# Antibody Fv designs against a halobacterial output domain

The target is the Halobacterial output domain-containing protein from Halobacteriales.

Target sequence: MYEYELDDDEPPSEGIPMVVAAVEDCSLTEMTQLGKRIDPDALNRLLEEAPDDEMRVRFRYSGYGVSVTCDEVRVDEAPADFP

Starting Fv, with heavy (HC) and light (LC) chains each numbered sequentially: VH: DVQLQESGPSLVKPSQTLSLTCSVTGDSITSDDWSWIRKFPGNRLEYMGYVSYSGGTVYNPSLKSRISITRDTSKNQYYLDLNSVTTEDTATYYCANGGLEYWGQGTLVTVSA VL: DIVLTQSPATLSVTPGNSVSLSCRASQSLKLFAHWYQQKSHESPRLLIKYLIILASGIPSRFRGRGRGTRFRLSINSVETEDFGMYFCQQSLSPIYTFGGGTKLEIK

A model of the two together, with the target as the first chain:
């Protein structure tokens, strides 16, 4: 489990591939584009507009379980609660 | 297993060129970027620059007029040349890969008249 | 140049206690911060890459944390082998810079 706190001006859609690329020890250009899994603009709007950080979005990306809020990205290799 | 080893003179006179070799084993130098770092007396580390996997170079601006980093892919070696040295260039010199995960053992170079 | 300022300069600890080392950057590094250990007469050893990721072979008692311009290295239950110098380093710029170091010594 890796937990990364997003900086104030760092959109979730930028944080997710950066954390996963760091975990994979590979360049961003070698990564599957986030847009093939989830619409990055829609994700950013959803999390930005959610009241008081109540929204958490979970999905699989590049073989990892990703869980994201407006201020945090979490990455796990095979979280038990992904059916 | 990637291993790096620095070699070269341990004593250089002022105004001369400091020349060091890094020998890389366990991987091809075309597979990574390759760096030079030095540690001054008093534990200050300075990143000197790198040669990229494609042969391009990036140098610390504080050294740009004096530094050259080159490589020989057939020997799997890369090199540091630092021109016009002074006693302030006395340091332990390290070679390392681009991610600074693999380091040589370091070689102390003293600049003294 | 991105300046990294480490504090304290020296940290004395009894083995078995936990410590936290600080690094402050002159601008936000996002996750482009790294931590190294260097013992006497040894080369630097990568401990933490990209703020939060343990390097290969590094014990789980080491942990990286941070946000924006402030970064910490935590060592749970310090062991005698942990004494030495610790450096933070940024890779946001192609010309990397290092902090001035924190010496971890036995109390």
């Amino acid at each position: 489990m890796y937990e990364y706190e997003l900086d104030d001006d760092e959109p979730p859609s930028e944080g997710i591939p950066m954390v996963v690329a760091a975990v994979e020890d590979c360049s961003l250009t070698e990564m599957t584009q986030l847009g093939k899994r989830i619409d990055p603009d829609a994700l950013n709007r959803l999390l930005e507009e959610a009241p008081d950080d109540e929204m958490r979005v979970r999905f699989r990306y590049s073989g990892y379980g990703v869980s994201v809020t407006c201020d945090e990205v979490r990455v796990d290799e095979a979280p038990a609660d992904f059916p | 297993d990637v291993q790096l080893q620095e070699s070269g003179p341990s004593l250089v006179k002022p105004s001369q060129t400091l020349s060091l070799t890094c020998s890389v084993t366990g991987d091809s130098i075309t597979s990574d970027d390759w760096s030079w770092i030095r540690k001054f007396p008093g534990n200050r580390l300075e990143y000197m620059g790198y040669v990229s996997y494609s042969g391009g170079t990036v140098y610390n601006p504080s050294l740009k007029s004096r530094i050259s980093i080159t490589r020989d892919t057939s020997k799997n070696q890369y090199y540091l040349d630092l021109n016009s040295v002074t006693t302030e260039d006395t340091a332990t010199y390290y070679c390392a890969n681009g991610g600074l995960e693999y380091w040589g053992q370091g070689t102390l170079v003293t600049v003294s008249a | 140049d991105i300046v990294l300022t480490q504090s304290p300069a020296t940290l004395s600890v009894t083995p078995g206690n936990s410590v936290s080392l600080s690094c402050r950057a002159s601008q936000s590094l996002k996750l482009f911060a790294h931590w190294y250990q260097q013992k006497s007469h040894e080369s630097p050893r990568l401990l933490i890459k990209y703020l939060i990721i343990l390097a290969s072979g590094i014990p789980s008692r080491f942990r990286g944390r941070g946000r924006g311009t402030r970064f910490r290295l935590s060592i749970n239950s310090v062991e005698t082998e942990d004494f030495g110098m610790y450096f933070c380093q940024q890779s946001l710029s192609p010309i990397y810079t290092f902090g001035g170091g924190t010496k971890l010594e036995i109390k």

Every structure and effect reported here is computed, not measured.

## The LC loops on the target's strand and helix

The first candidate combines LC S28→N, K30→I, L31→R and I52→M, and is predicted to bind far more weakly than its parent, the starting Fv. No reliable pose emerges. In the parent, LC L31 packs against target Y4, M18 and V19, a nonpolar patch that plausibly resists a charged arginine, though the other swaps may contribute.

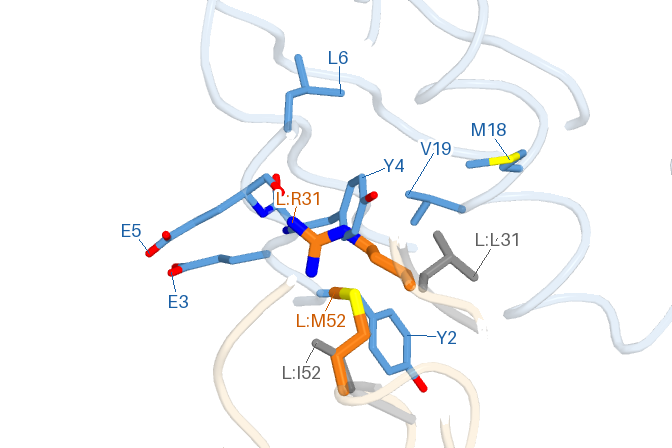
LC L31→R and I52→M overlaid on the parent's pose near target Y2, Y4, M18 and V19, with old side chains gray, new ones orange and target residues blue. These views use one predicted model apiece and draw its polar contacts as dashes; a bond that most other predictions lack is treated as absent in the text.

Consider LC L51→V with I52→V, which sharply worsens predicted binding. Both original side chains rest on target Y4, and LC I52 also reaches target Y2. Valine may be too short to cover these rings, but the complex is too uncertain to tell.

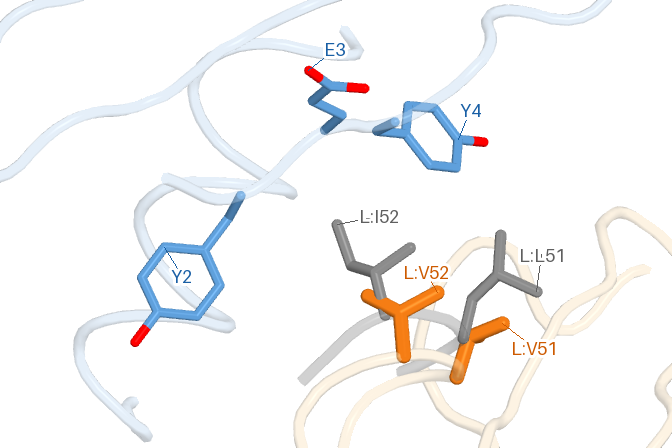
LC L51→V and I52→V beside target Y2, E3 and Y4.

For LC K30→G, F32→S, L51→A and S93→G, the computed verdict is strongly detrimental, with no dependable pose. The first three swaps strip away side chains that lie against target E10, M18 and Y4, probably costing buried surface. LC S93 has no lasting contact to lose.

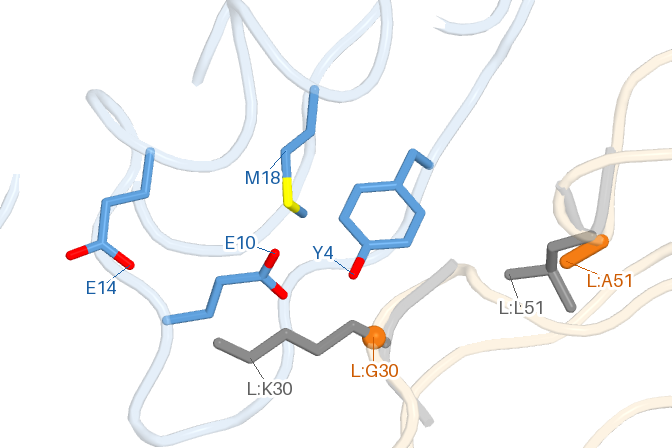
LC K30→G and L51→A overlaid on the parent's pose near target Y4, E10 and M18.

A candidate carrying HC E101→N and LC S28→N, L51→W and I53→L is expected to bind much more weakly than the parent. The HC swap removes a negative charge near target D25, yet the model cannot place the Fv. Tryptophan may crowd target Y4, or leucine may fit target Y2, A22 and V23 less well than isoleucine.

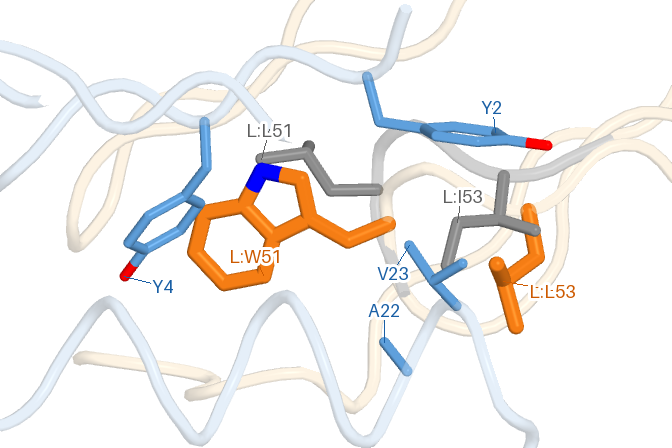
LC L51→W and I53→L beside target Y2, Y4, A22 and V23.

Consider LC L31→K, F32→Y, Y50→L and L51→F, which together worsen modelled binding greatly and leave the pose unresolved. The set brings a charge to the nonpolar patch, removes the ring lying on target A22 and enlarges the residue against target Y4. These effects cannot be separated.

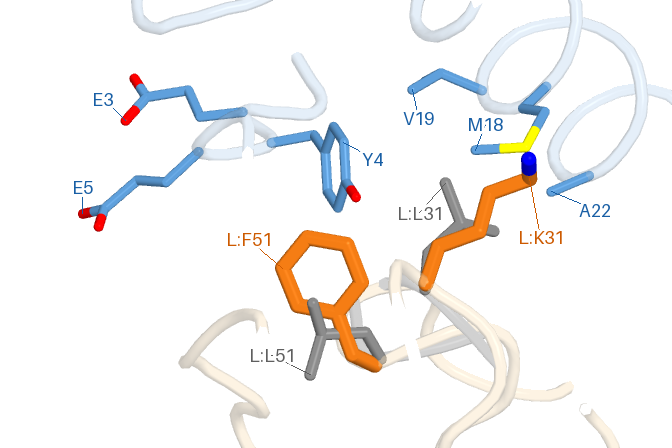
LC L31→K and L51→F overlaid on the parent's pose near target Y4, M18, V19 and A22.

For LC F32→S with L51→A, the predicted verdict is heavily detrimental, again without a settled pose. This pair therefore does the damage even without the two glycines that accompany it above. Lost cover over target M18 and Y4 is the likely cause.

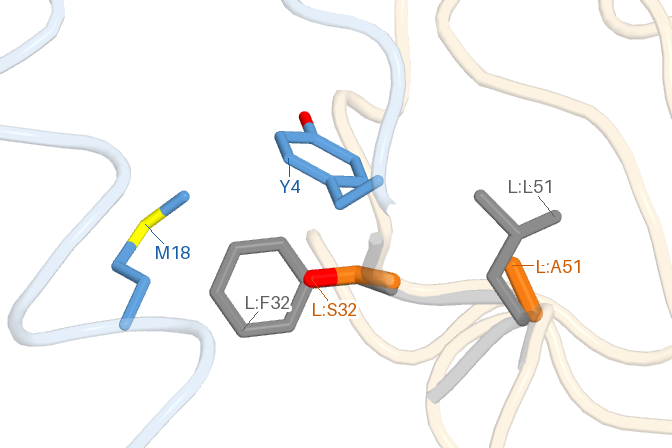
LC F32→S and L51→A overlaid on the parent's pose near target Y4 and M18.

The candidate with LC K30→R and F32→Y is predicted to bind more strongly and becomes the parent. Arginine packs on target E10 and M18 as lysine does, and tyrosine keeps a ring against M18. Both swaps preserve the chemistry of their sites, and the unchanged contacts do not explain the gain.

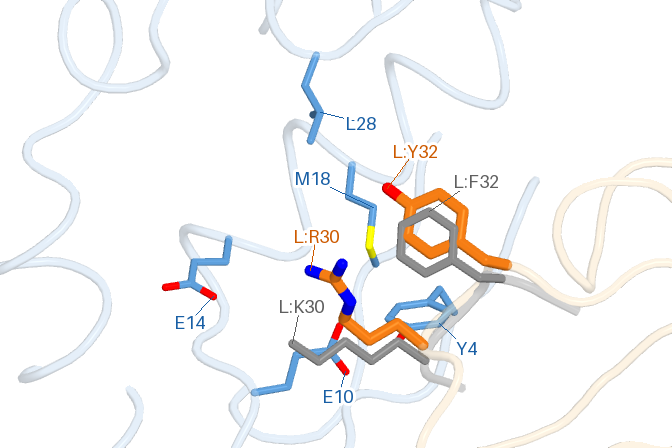
LC K30→R and F32→Y beside target E10 and M18.

## The strand edge and target D25

Consider LC K49→R with I52→W, which worsens predicted binding. Arginine keeps the salt bridge to target D25, packs against it and hydrogen-bonds to the backbone of target A22. Tryptophan retains target Y2 and Y4 while adding packing and a backbone hydrogen bond at E3, and LC R67 gains a salt bridge to target E5. The added contacts leave the decline unexplained.

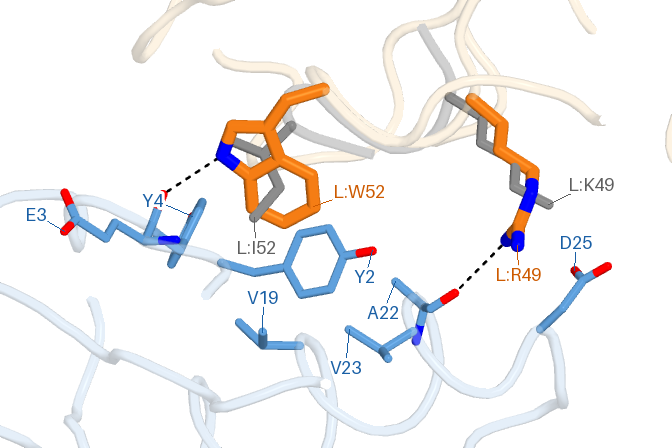
LC K49→R and I52→W beside target Y2, E3, Y4, A22 and D25.

For LC L31→W with I52→N, the modelled verdict is severely detrimental, and no trustworthy pose remains. In this parent, LC L31 fits among target Y4, M18, V19 and A22, where an indole may be too large. Asparagine also offers little nonpolar surface to target Y2 and Y4.

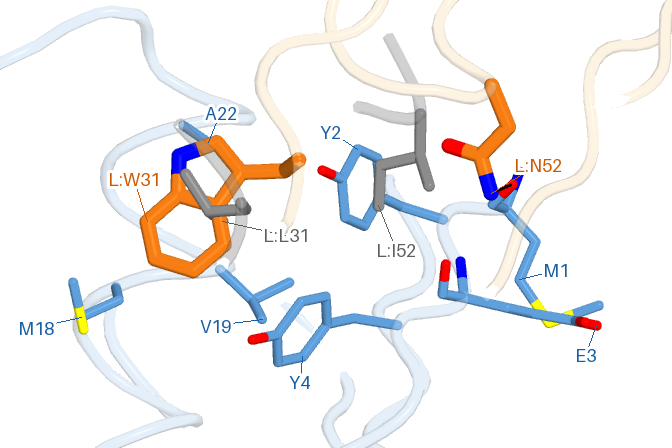
LC L31→W and I52→N beside target Y2, Y4, M18, V19 and A22.

## CDR-L1, from the acidic loop to the helix

The candidate with LC S28→K and R30→K is expected to bind more strongly and is carried forward. Where serine makes a hydrogen bond to target D7, lysine forms salt bridges to D7 and D9 and packs along D9. The restored LC K30 keeps target M18 but not E10. Charge pairing with the acidic loop is the likeliest benefit, although the swaps are tested together.

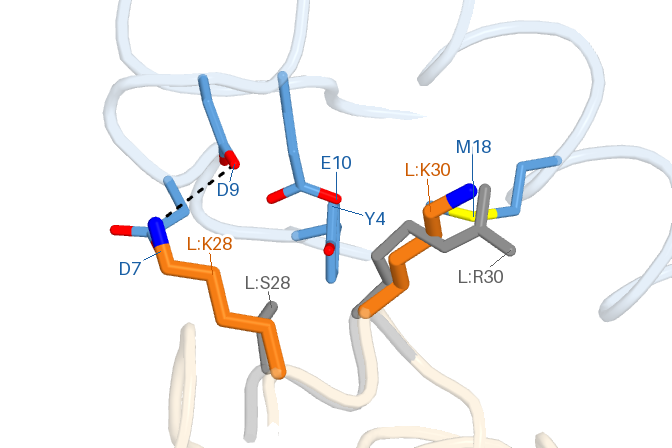
LC S28→K and R30→K beside target D7, D9, E10 and M18.

Consider LC K28→S with Y32→N, which weakens computed binding. Serine only grazes target D7, so both salt bridges go, and asparagine loses hold of target M18. LC L31 also loses target A22, and LC I52 loses target Y4. Packing of LC K30 on target E10 and a hydrogen bond from LC R67 to the target L6 backbone apparently do not compensate.

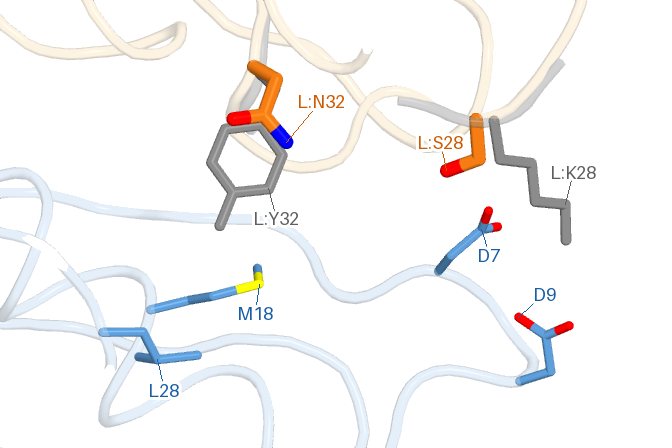
LC K28→S and Y32→N beside target D7, D9 and M18.

For LC L31→V, Y32→L, L51→E and I52→V, the predicted verdict is strongly detrimental, with no credible placement. Three side chains facing the target's helix and strand shrink, while a carboxylate replaces the leucine on target Y4. Poorer packing and added negative charge against an acidic protein could both matter.

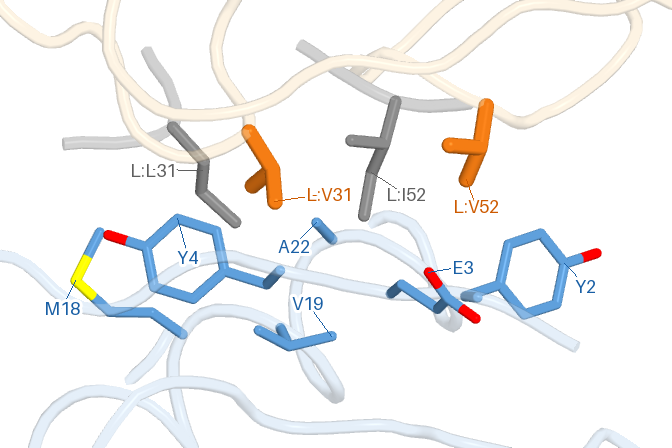
LC L31→V and I52→V beside target Y2, Y4, M18, V19 and A22.

The candidate with LC L31→N and Y32→W is modelled to bind far more weakly than the parent. Asparagine still meets target Y4 and M18 but lets go of V19 and A22. Tryptophan, despite its size, makes no persistent contact, and LC K28 stops packing on target D9. This suggests that the helix needs both nonpolar character and a matching shape.

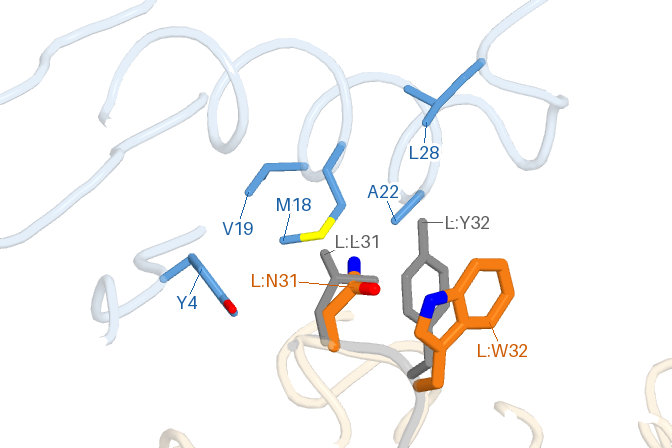
LC L31→N and Y32→W beside target Y4, M18, V19 and A22.

## Loop positions outside the contact surface

Consider HC G99→S with LC A33→L, A55→V and P94→E, which improves predicted binding and supplies the next parent. None of these positions touches the target consistently, before or after, so contacts offer no explanation. An indirect effect on loop shape is possible, but no single swap can be credited.

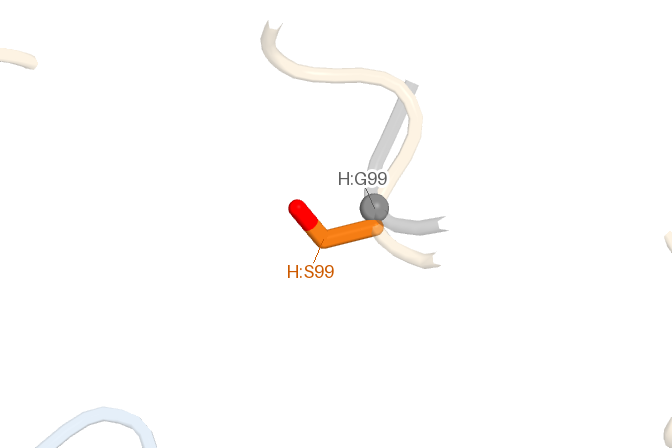
HC G99→S, with no target residue near enough to be drawn.

## The tyrosines and helix face of the target

For LC Y50→L with I52→Y, the computed verdict is severely detrimental, and the pose becomes uncertain. The parent's LC Y50 lies on target A22, and its I52 spans target Y2, E3 and Y4. Leucine may cover the alanine poorly, while a ring may be awkward against the strand.

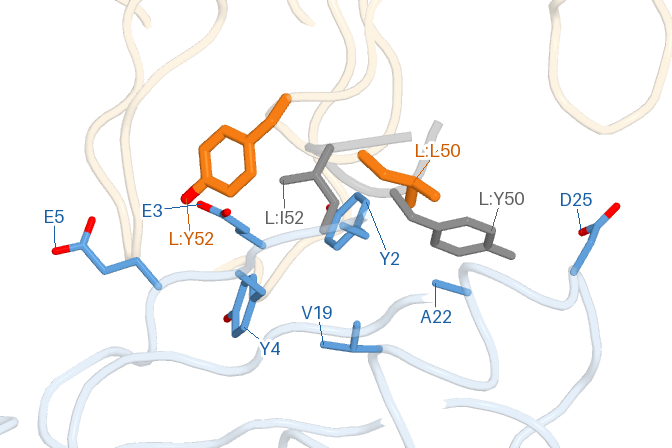
LC Y50→L and I52→Y beside target Y2, E3, Y4 and A22.

The candidate with LC L31→K and Y32→W is predicted to bind much more weakly than the parent and finds no firm pose. Lysine brings a charge to target Y4, M18, V19 and A22, none of which can pair with it. Tryptophan may again fail to replace tyrosine against M18.

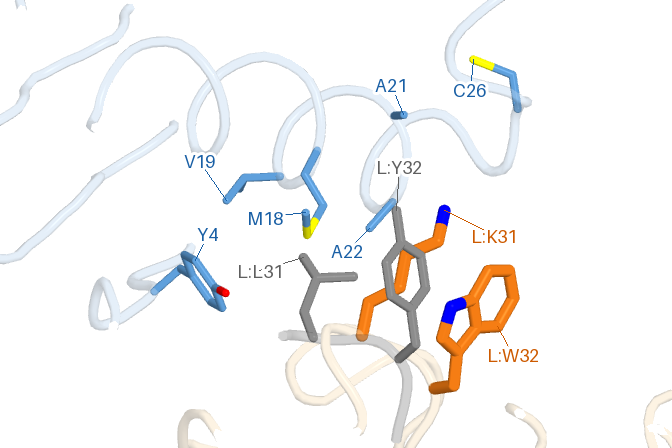
LC L31→K and Y32→W beside target Y4, M18, V19 and A22.

Consider LC Y32→I, Y50→L, L51→Y and I53→L, which greatly worsens modelled binding and yields no convincing complex. Rings are removed from target M18 and A22, one is added at Y4, and the branching changes against Y2 and V23. The surface stays largely hydrophobic, so mismatched shape is a reasonable inference.

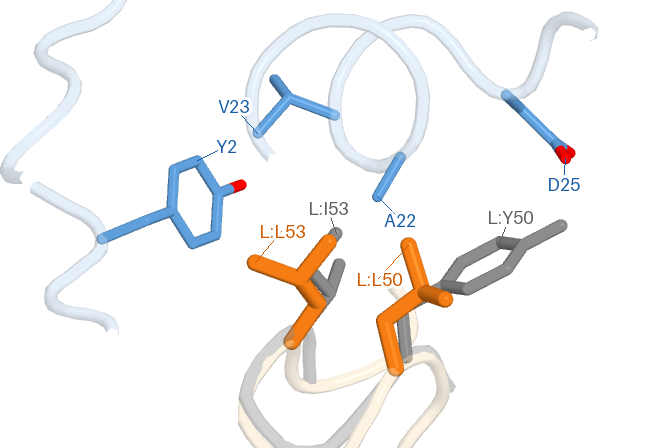
LC Y50→L and I53→L overlaid on the parent's pose near target Y2, A22 and V23.

## The whole interface

The best design carries HC G99→S and LC S28→K, F32→Y, A33→L, A55→V and P94→E. It has a confidently modelled interface and is predicted to bind far more strongly than the starting Fv.

Final sequence: VH: DVQLQESGPSLVKPSQTLSLTCSVTGDSITSDDWSWIRKFPGNRLEYMGYVSYSGGTVYNPSLKSRISITRDTSKNQYYLDLNSVTTEDTATYYCANGSLEYWGQGTLVTVSA VL: DIVLTQSPATLSVTPGNSVSLSCRASQKLKLYLHWYQQKSHESPRLLIKYLIILVSGIPSRFRGRGRGTRFRLSINSVETEDFGMYFCQQSLSEIYTFGGGTKLEIK

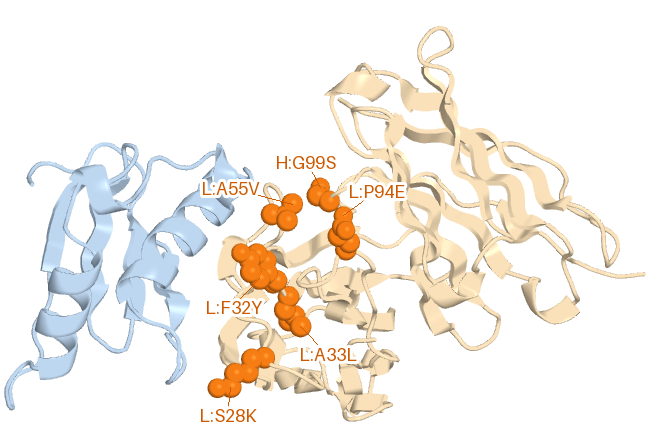
The final complex, with the target pale blue, the Fv pale orange and side chains that differ from the start as orange spheres.

The predictions favor a closely fitted, nonpolar LC surface over the target's strand and helix. LC L31 sits among target Y4, M18, V19 and A22, while LC L51, I52 and I53 cover target Y2, Y4 and V23. Rings suit the flanks, with LC Y32 on target M18 and LC Y50 on target A22.

Around this core, the models favor positive side chains. LC K28 pairs with target D7 and D9, framework LC K49 with target D25, and framework LC R67 with target D7 while packing on E5. LC K30 lies against target M18. HC E101 remains near the like-charged target D25, and the value of removing it alone is untested.

The predictions disfavor charged or polar residues at LC 31, small side chains or tryptophan at LC 32, and reshaping LC 50 to 53, even with similar hydrophobic residues. Every candidate carries several swaps, so these preferences are inferred from combinations.